Residue replacements in a nanobody designed against a Lentibacillus DUF2624 protein

The target is a DUF2624 domain-containing protein from Lentibacillus: MNDILKTIMMGKLKSLSEKELMGYARQYGFNLTQQEAQDMIAYIKQNQVDPFSEQGRTILFNDLASITDRQTAQKAERLFREIIKTYGIDHMF

The starting binder is a nanobody (VHH): QVQLVESGGALVQPGGSLRLSCAASGFTVSTAYARWYRQAPGKEREWVAGMLPIRGAISYEDSVKGRFTISRDDARNTVYLQMNSLKPEDTAVYYCNVKNRRDYWGQGTQVTVSS

Predicted complex (target, then binder):
């Protein structure tokens, strides 16, 4: 059952649009340029990303820091941890 | 000082191929996020392709995926963009960009796809 939820979450991540990403970033207090958002979306869609393992998260947020900057990636990682804890799903990560 | 010099732009027929080069001096490209951008007349500059540092994860803008290939030659400290199956819509000035702590840009090289 956890594998089904992970598949759904990955499908949602892989279908994320540039406009949606910029909207979420603004909502959660960090700005992305259109070019950064386009770059991130292409990265997520065209590469293997694994947010469900610690090693996969380390690679993901380091790559996001390269695409944006270190502060933006640190904020995104912190927000990720708070969301999964708030929804009681941190056991999946 | 950091310097990026693009070359390889030319006039080419539709369906043709070109390879662009971006020779870097003053820093090591393998440790930076390397990107190509393009700007057509009267349009905003758009992202085309990126190669992440070290392990080199690669991404492309949808319209060039499958036709363009970004690559890197660490011995020559040079980034490349191989462009195949060129279309008139690919006509633009192409810019190399590398980023570590700061963004560095080249001056651009003109690609014209026309019969």
């Amino acid at each position: 059952m956890n594998d089904i939820l992970k598949t759904i979450m990955m499908g949602k991540l892989k279908s994320l649009s540039e406009k949606e990403l910029m909207g979420y970033a603004r909502q959660y207090g960090f700005n992305l340029t259109q070019q950064e958002a386009q770059d991130m979306i292409a990265y997520i869609k065209q590469n293997q990303v694994d947010p469900f393992s610690e090693q996969g998260r380390t690679i993901l947020f380091n790559d996001l820091a390269s695409i944006t900057d270190r502060q933006t990636a640190q904020k995104a990682e912190r927000l990720f941890r708070e969301i999964i804890k708030t929804y009681g799903i941190d056991h999946m990560f | 000082q950091v310097q990026l010099v693009e070359s390889g732009g030319a006039l080419v027929q539709p369906g043709g191929s070109l390879r662009l080069s971006c020779a870097a001096s003053g820093f090591t490209v393998s440790t930076a996020y390397a990107r190509w951008y393009r700007q057509a007349p009267g349009k905003e500059r758009e992202w085309v392709a990126g190669m992440l540092p070290i392990r080199g994860a690669i991404s492309y803008e949808d319209s060039v995926k499958g036709r363009f290939t970004i690559s890197r030659d660490d011995a020559r400290n040079t980034v490349y963009l191989q462009m195949n199956s060129l279309k008139p819509e690919d006509t633009a000035v192409y810019y190399c960009n590398v980023k570590n702590r700061r963004d560095y840009w080249g001056q651009g090289t003109q690609v014209t796809v026309s019969s």

The site is mostly helical and spans two stretches of the target, Gln35 to Asn47 and Ile59 to Asp69. It mixes acidic side chains (Asp39, Asp63) and amides with the nonpolar surfaces of Ala42, Tyr43 and Ile67. All structures and outcomes here are predictions, with no binding measurements behind them. Numbering is sequential along each chain rather than by an antibody scheme.

In the starting model, binder Arg35 and Arg55 form salt bridges with target Asp39 and Asp63, respectively. Other CDR1 and CDR2 residues and part of the framework lie across the site, while Lys99 of CDR3 hydrogen-bonds to the target backbone. Each design is made from, and compared with, the best one so far, called the baseline.

L52Y, in CDR2, is predicted to be deleterious. Binder Leu52 rests against target Tyr43 and Asp63, whereas the tyrosine design cannot be placed reliably on the target. The longer, rigid phenol may not fit the space that leucine occupies.

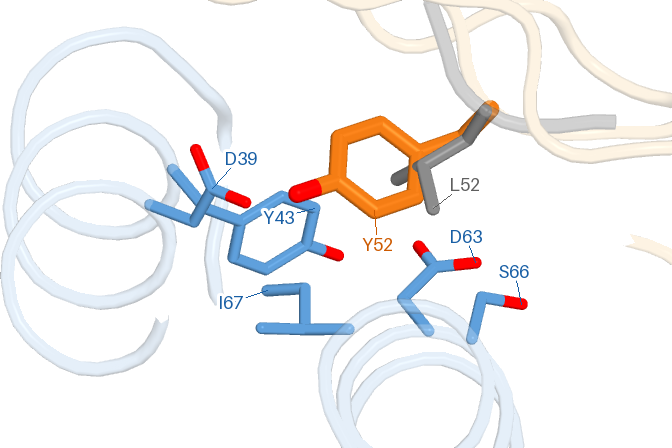
L52Y near target Tyr43, Asp63 and Ile67, with the old side chain gray, the new one orange and target residues blue, as in all close-ups. The close-ups each come from a single predicted structure, whose polar contacts are dashed; the text goes by what most predictions agree on, which may be fewer bonds.

S59N, also in CDR2, is expected to hurt. Binder Ser59 touches target Ala42 and hydrogen-bonds to Asn47. Asparagine keeps both interactions and also reaches target Tyr43, so the contacts do not explain the decline.

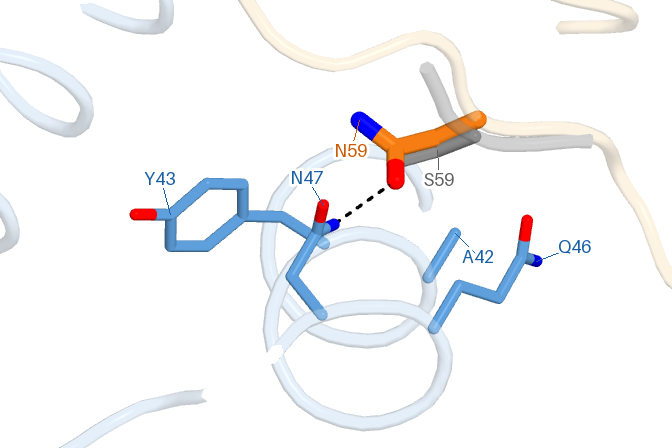
S59N with target Ala42, Tyr43, Gln46 and Asn47.

The CDR2 replacement I54T is predicted to be beneficial and becomes the baseline. Neither side chain makes a persistent contact with the target. Elsewhere, binder Trp47 gains a hydrogen bond to target Asp39, binder Ala57 meets target Tyr43, and binder Ser59 bonds to that tyrosine's backbone. The effect appears indirect, perhaps because a smaller, more polar residue lets the loop settle differently.

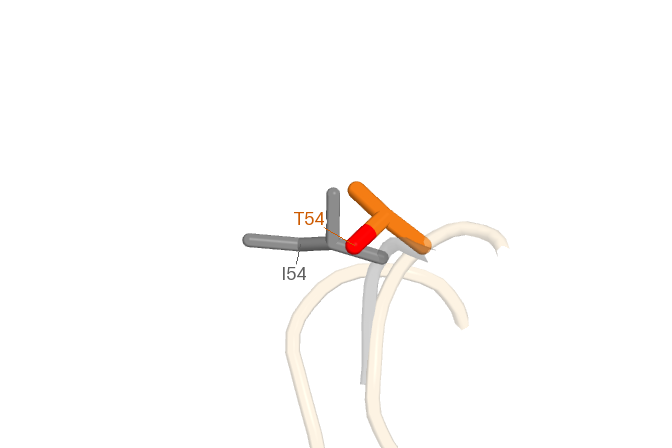
I54T, with no target residue near enough to be drawn.

R55S is expected to help and is carried forward. Binder Arg55, despite its salt bridge in the starting model, has no lasting target contact in the Thr54 baseline. Serine hydrogen-bonds to target Asp63, and binder Leu52 and Pro53 gain contact with target Ile67 and Ser66, respectively. In the framework, Arg45 and Trp47 release target Gln35 and Asp39. A short hydroxyl side chain may satisfy the carboxylate while letting CDR2 lie closer than a long, flexible arginine allows.

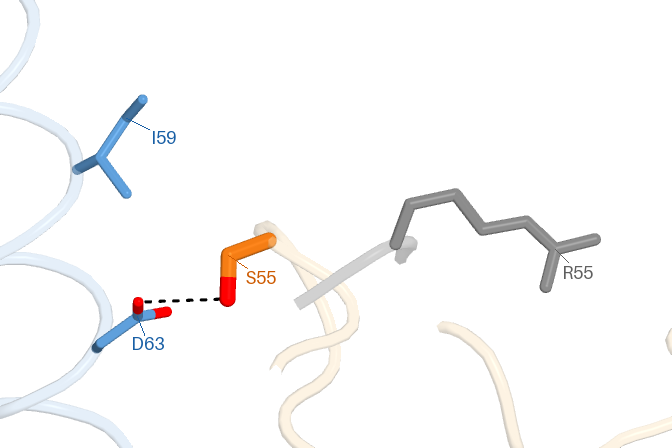
R55S near target Ile59 and Asp63, with the old binder superposed on the new pose.

In CDR1, Y33M is predicted to be strongly deleterious. Methionine preserves the packing of binder Tyr33 against target Asp39 and Ile67 but cannot donate its hydrogen bond to Asp39. Binder Lys99 also loses its bond to the backbone of target Ser66, although binder Tyr37 gains one to target Gln35. Nonpolar contact alone seems insufficient at position 33.

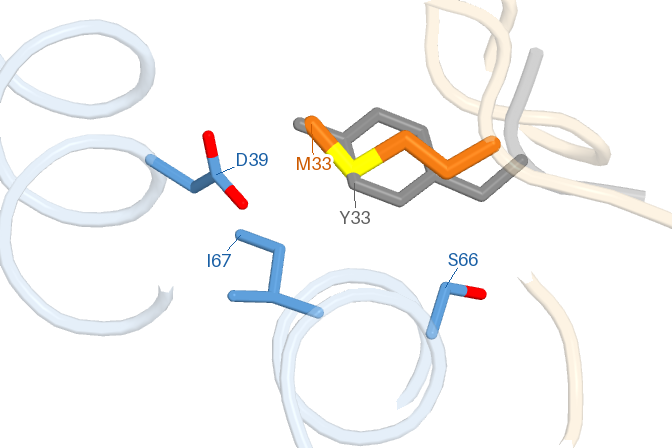
Y33M with target Asp39, Ser66 and Ile67.

A57Y is expected to hurt considerably. Like the CDR2 alanine it replaces, tyrosine lies against target Tyr43 and Asn47, and it adds a hydrogen bond to the backbone of Gln48. The bond from binder Lys99 to target Ser66 disappears. Accommodating the ring may cost more than the added bond returns.

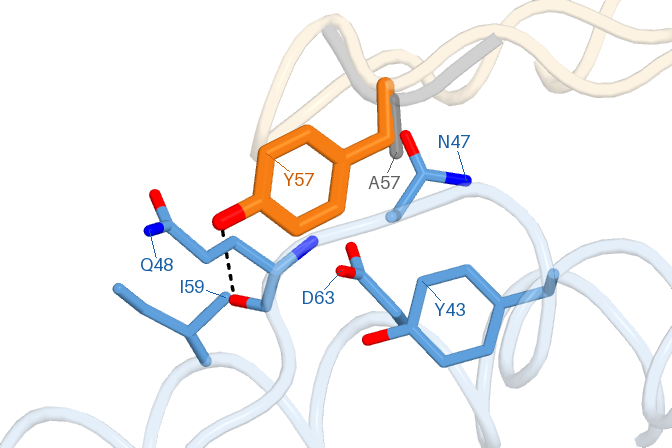
A57Y beside target Tyr43, Asn47 and Gln48.

The combination T28S/Y33H/S59A is predicted to be beneficial, and all three replacements enter the baseline. Binder position 28, in CDR1, has no stable target contact before or after. His33 still lies against target Asp39 and Ile67, but now also touches Tyr43 and hydrogen-bonds to it instead of Asp39. Binder Ala59 gives up serine's bonds to target Asn47 and the backbone of Ala42 and Tyr43, and nestles among Ala42, Tyr43 and Gln46.

Around them, the backbone of binder Met51 gains a bond to target Tyr43, and binder Tyr37 gains one to target Gln35, while binder Lys65 and Lys99 let go of target Gln46 and Ser66, respectively. The smaller side chains plausibly allow a closer fit around Tyr43, but the gain cannot be assigned to any one replacement.

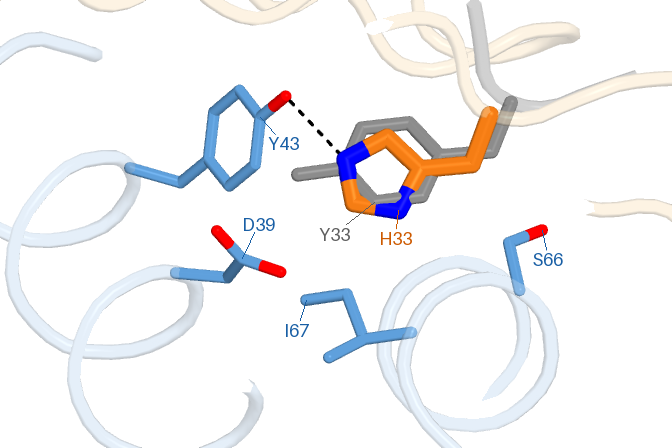
Y33H with target Asp39, Tyr43, Ser66 and Ile67.

R101K, in CDR3, is predicted to be neutral and is not retained. Neither residue engages the target consistently and the positive charge is preserved, which fits the lack of effect.

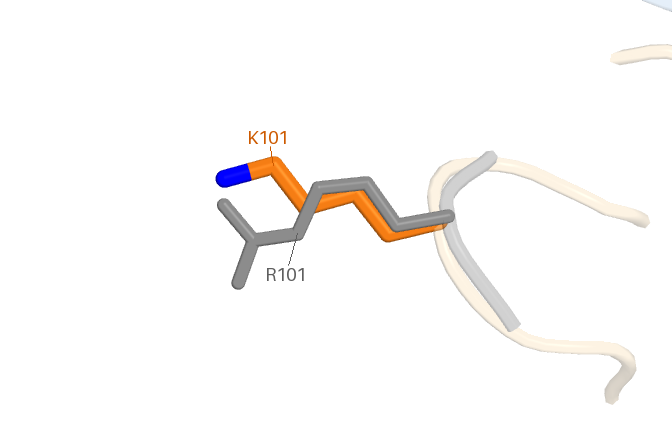
R101K, with no target residue within drawing distance.

I58V is expected to make little difference, so the baseline stands. This CDR2 position hydrogen-bonds to target Asn47 through its main chain, which valine does as readily as isoleucine. A new contact between binder Thr54 and target Ile59 brings no evident advantage.

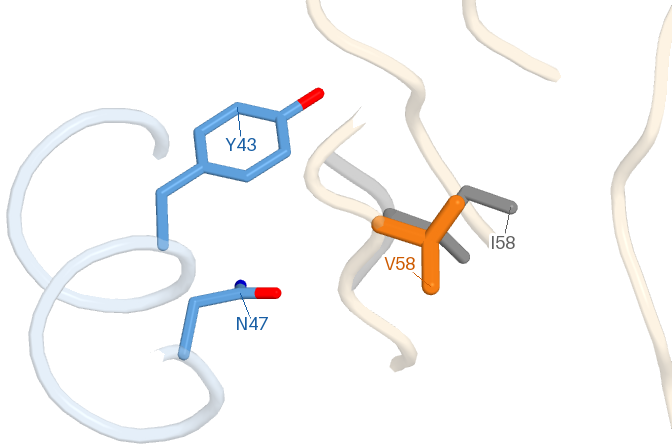
I58V beside target Tyr43 and Asn47.

H33Y/S55R/A59S, which restores three starting residues, is predicted to be strongly deleterious. Binder Tyr33 and Ser59 recover hydrogen bonds to target Asp39 and Asn47, respectively. Binder Arg55 forms a salt bridge with target Asp63, bonds to Tyr43 and touches Ile59. However, target Tyr43 loses its bonds to binder residues 33 and 51, binder Leu52 leaves target Ile67, and binder Tyr37 loses its bond to target Gln35. The close fit around Tyr43 and Ile67 may matter more than the recovered polar interactions, though this design does not separate the three effects.

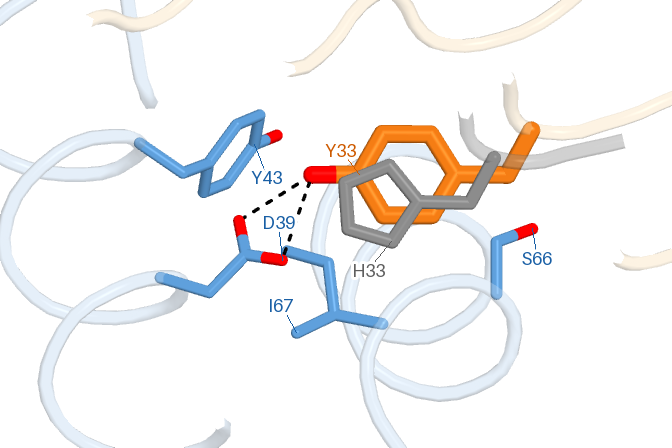
H33Y with target Asp39, Tyr43, Ser66 and Ile67.

L52I/S55D/A57S is expected to hurt badly. In the baseline, binder Leu52 sits among target Tyr43, Asp63 and Ile67, binder Ser55 bonds to Asp63, and binder Ala57 touches target Asn47. The new design yields no dependable binding geometry. Repulsion between binder Asp55 and target Asp63 is one possible cause, and altered branching at position 52 is another.

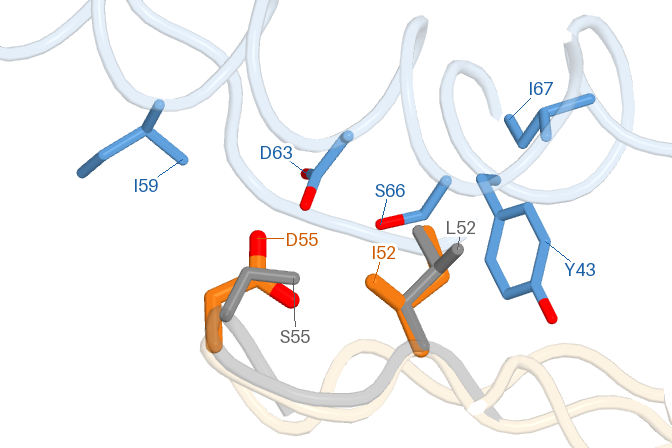
L52I and S55D overlaid on the baseline pose, near target Tyr43, Asp63 and Ile67.

For V29I, in CDR1, the predicted effect is neutral, and valine stays. Neither side chain holds a contact with the target, so the extra carbon presumably has nothing to add to the interface.

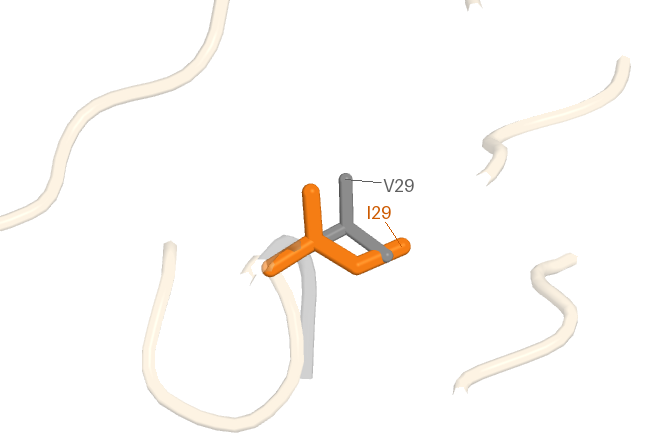
V29I, with no target residue close enough to appear.

L52I/S55A/A59G is predicted to be highly deleterious. The complex is too uncertain for its contacts to be read. Alanine at binder position 55 lacks the hydroxyl that bonds to target Asp63, and glycine at 59 lacks the methyl that lies among target Ala42, Tyr43 and Gln46. Either loss could contribute, as could the reshaped residue 52.

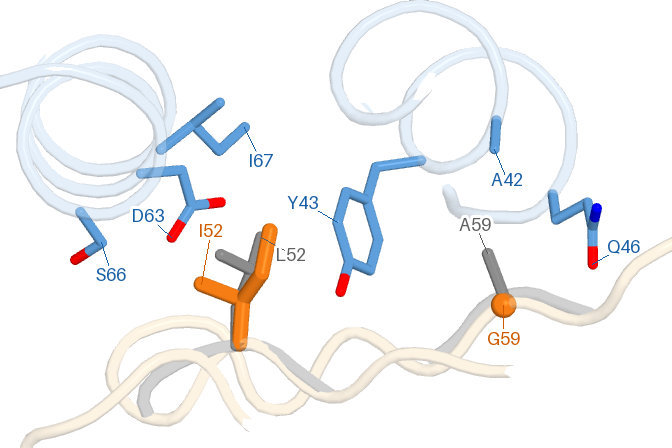
L52I and A59G overlaid on the baseline pose, with target Ala42, Tyr43, Gln46, Asp63 and Ile67.

L52F is expected to hurt substantially. Phenylalanine touches target Tyr43, Asp63 and Ile67 as leucine does, and binder Thr54 gains contact with target Ile59 and hydrogen bonding to Asp63. Yet binder His33 and the Met51 backbone both lose their hold on target Tyr43. The larger ring seems to keep its own neighbours at the expense of the surrounding network.

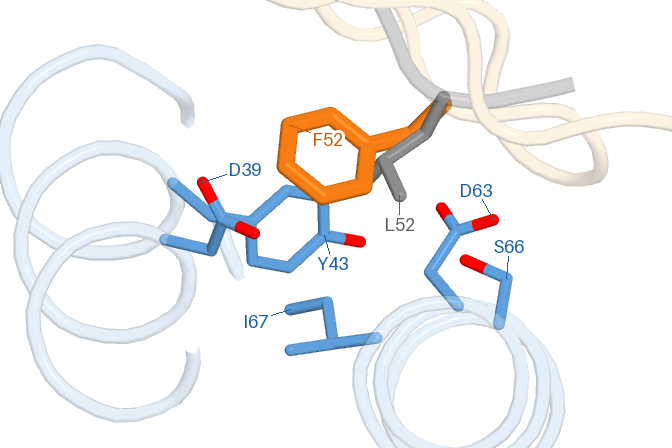
L52F among target Tyr43, Asp63 and Ile67.

A strongly deleterious effect is predicted for L52V/P53A/S55G. No credible arrangement of the complex emerges. The design shortens binder Leu52, removes the proline that rests on target Ser66 and deletes the hydroxyl that bonds to target Asp63. Losing proline while adding glycine may also make CDR2 too flexible, but these causes cannot be told apart.

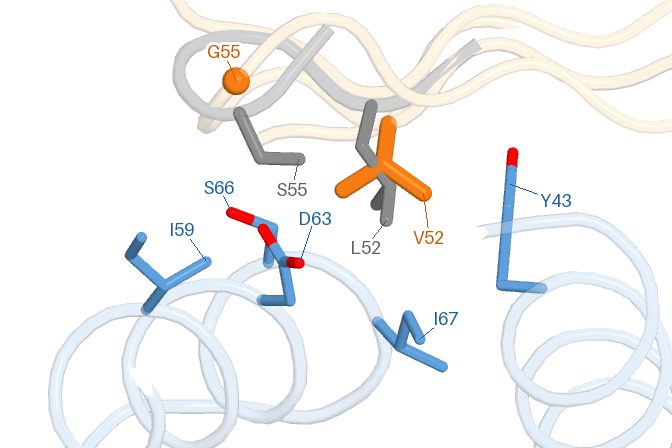
L52V and S55G overlaid on the baseline pose, near target Tyr43, Asp63, Ser66 and Ile67.

L52I on its own is expected to hurt greatly. Isoleucine still meets target Tyr43, Asp63 and Ile67, but binder His33 parts from Tyr43 and hydrogen-bonds to target Asp39 instead. Renewed contacts from binder Trp47 and Lys65 to target Asp39 and Gln46 do not compensate. Because the two residues are isomers, the result points to shape, with branching next to the backbone apparently disturbing the fit around Tyr43. This replacement could also account for much of the decline in the two combinations that contain it.

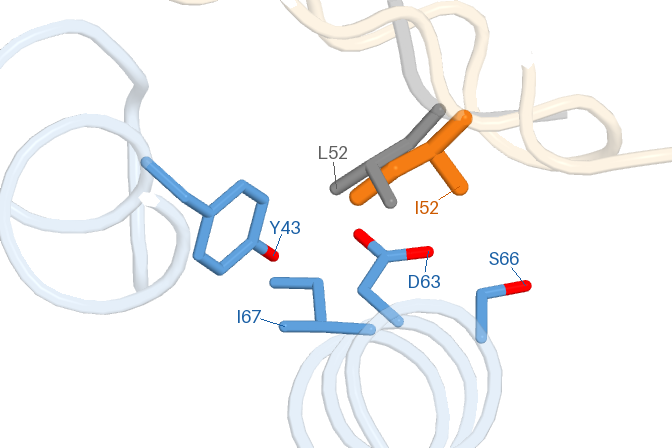
L52I with target Tyr43, Asp63, Ser66 and Ile67.

A57F is predicted to be severely deleterious. Binder Ala57 lies against target Asn47, and with phenylalanine there the nanobody has no well-defined placement. Together with A57Y, this suggests that the position has too little room for an aromatic ring, with or without a hydroxyl.

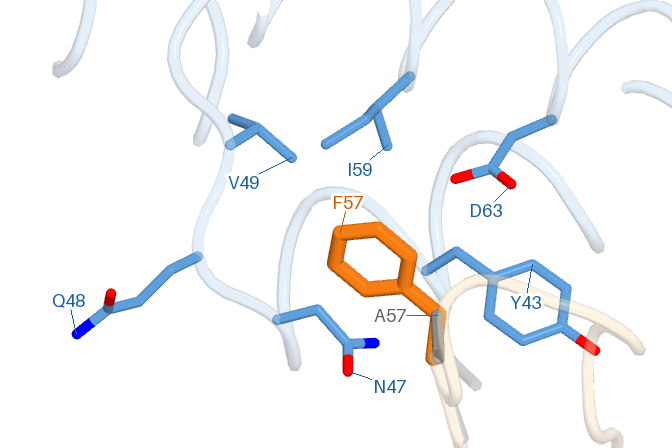
A57F overlaid on the baseline pose, near target Tyr43, Asn47, Gln48 and Val49.

H33W is expected to hurt markedly. The indole touches target Ala42, Tyr43, Gln46 and Ile67 but lacks histidine's hydrogen bond to Tyr43, and the nanobody shifts on the site. Binder Arg35 loses its salt bridge to target Asp39, while binder Tyr37 and Trp47 lose their interactions with target Gln35 and Ala42. Binder Lys99 now pairs with Asp39, but binder Asp103 brings a like charge close to it. The fused rings are probably too large for the baseline arrangement.

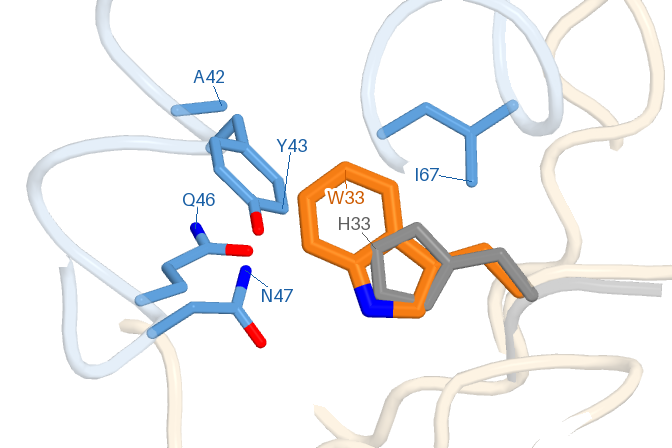
H33W with target Ala42, Tyr43, Gln46 and Ile67, the old binder superposed on the new pose.

G50N/L52R/S55R is predicted to be strongly deleterious. Binder Gly50 only grazes target Tyr43 in the baseline, and the new design gives no trustworthy model of the complex. Although arginines could in principle pair with target Asp63, all three replacements add bulk to CDR2, and Arg52 puts a charge where leucine meets target Tyr43 and Ile67. Crowding and charge burial are plausible causes, neither tested alone.

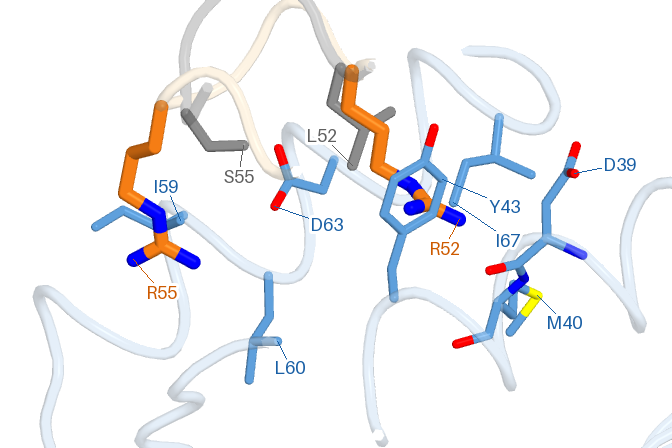
L52R and S55R overlaid on the baseline pose, near target Tyr43, Ile59, Asp63 and Ile67.

The best design overall carries T28S/Y33H/I54T/R55S/S59A. It is predicted to be far better than the starting nanobody, and its interface is modelled with confidence.

Its sequence is: QVQLVESGGALVQPGGSLRLSCAASGFSVSTAHARWYRQAPGKEREWVAGMLPTSGAIAYEDSVKGRFTISRDDARNTVYLQMNSLKPEDTAVYYCNVKNRRDYWGQGTQVTVSS

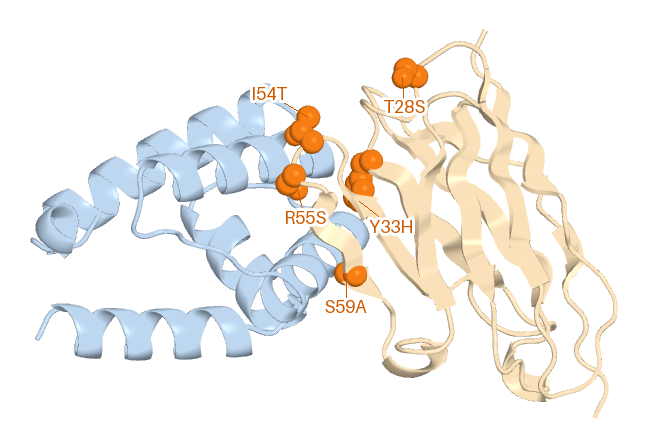
The whole final complex, with the target pale blue, the binder pale orange and side chains that differ from the start as orange spheres.

The predictions favor a binder that fits compactly around target Tyr43. On the binder, His33 offers this tyrosine a small hydrogen-bonding ring, Met51 a backbone hydrogen bond and Ala59 a methyl group, although His33 and Ala59 are supported only as part of a combination. Binder position 52 calls for leucine, which spans target Tyr43, Asp63 and Ile67 and is preferred to isoleucine, phenylalanine and tyrosine. The rest of CDR2 does best with modest side chains: threonine at 54, serine at 55 to bond with target Asp63, and alanine at 57 against target Asn47.

Around this core, the models retain the salt bridge from binder Arg35 to target Asp39, framework Tyr37 and Trp47 against target Gln35 and Ala42, and binder Lys99 on the backbone of target Ile67 and Thr68, though none of these binder positions is varied. The main chain of binder Ile58 and Tyr60 holds target Asn47 and Gln46. Conservative replacements at binder positions 29, 58 and 101 are expected to be tolerated without gain. The predictions disfavor aromatic rings at 52 and 57, beta branching at 52, methionine or tryptophan at 33, arginine at 55 and asparagine at 59, as well as extra polar contacts that come at the cost of the fit around target Tyr43.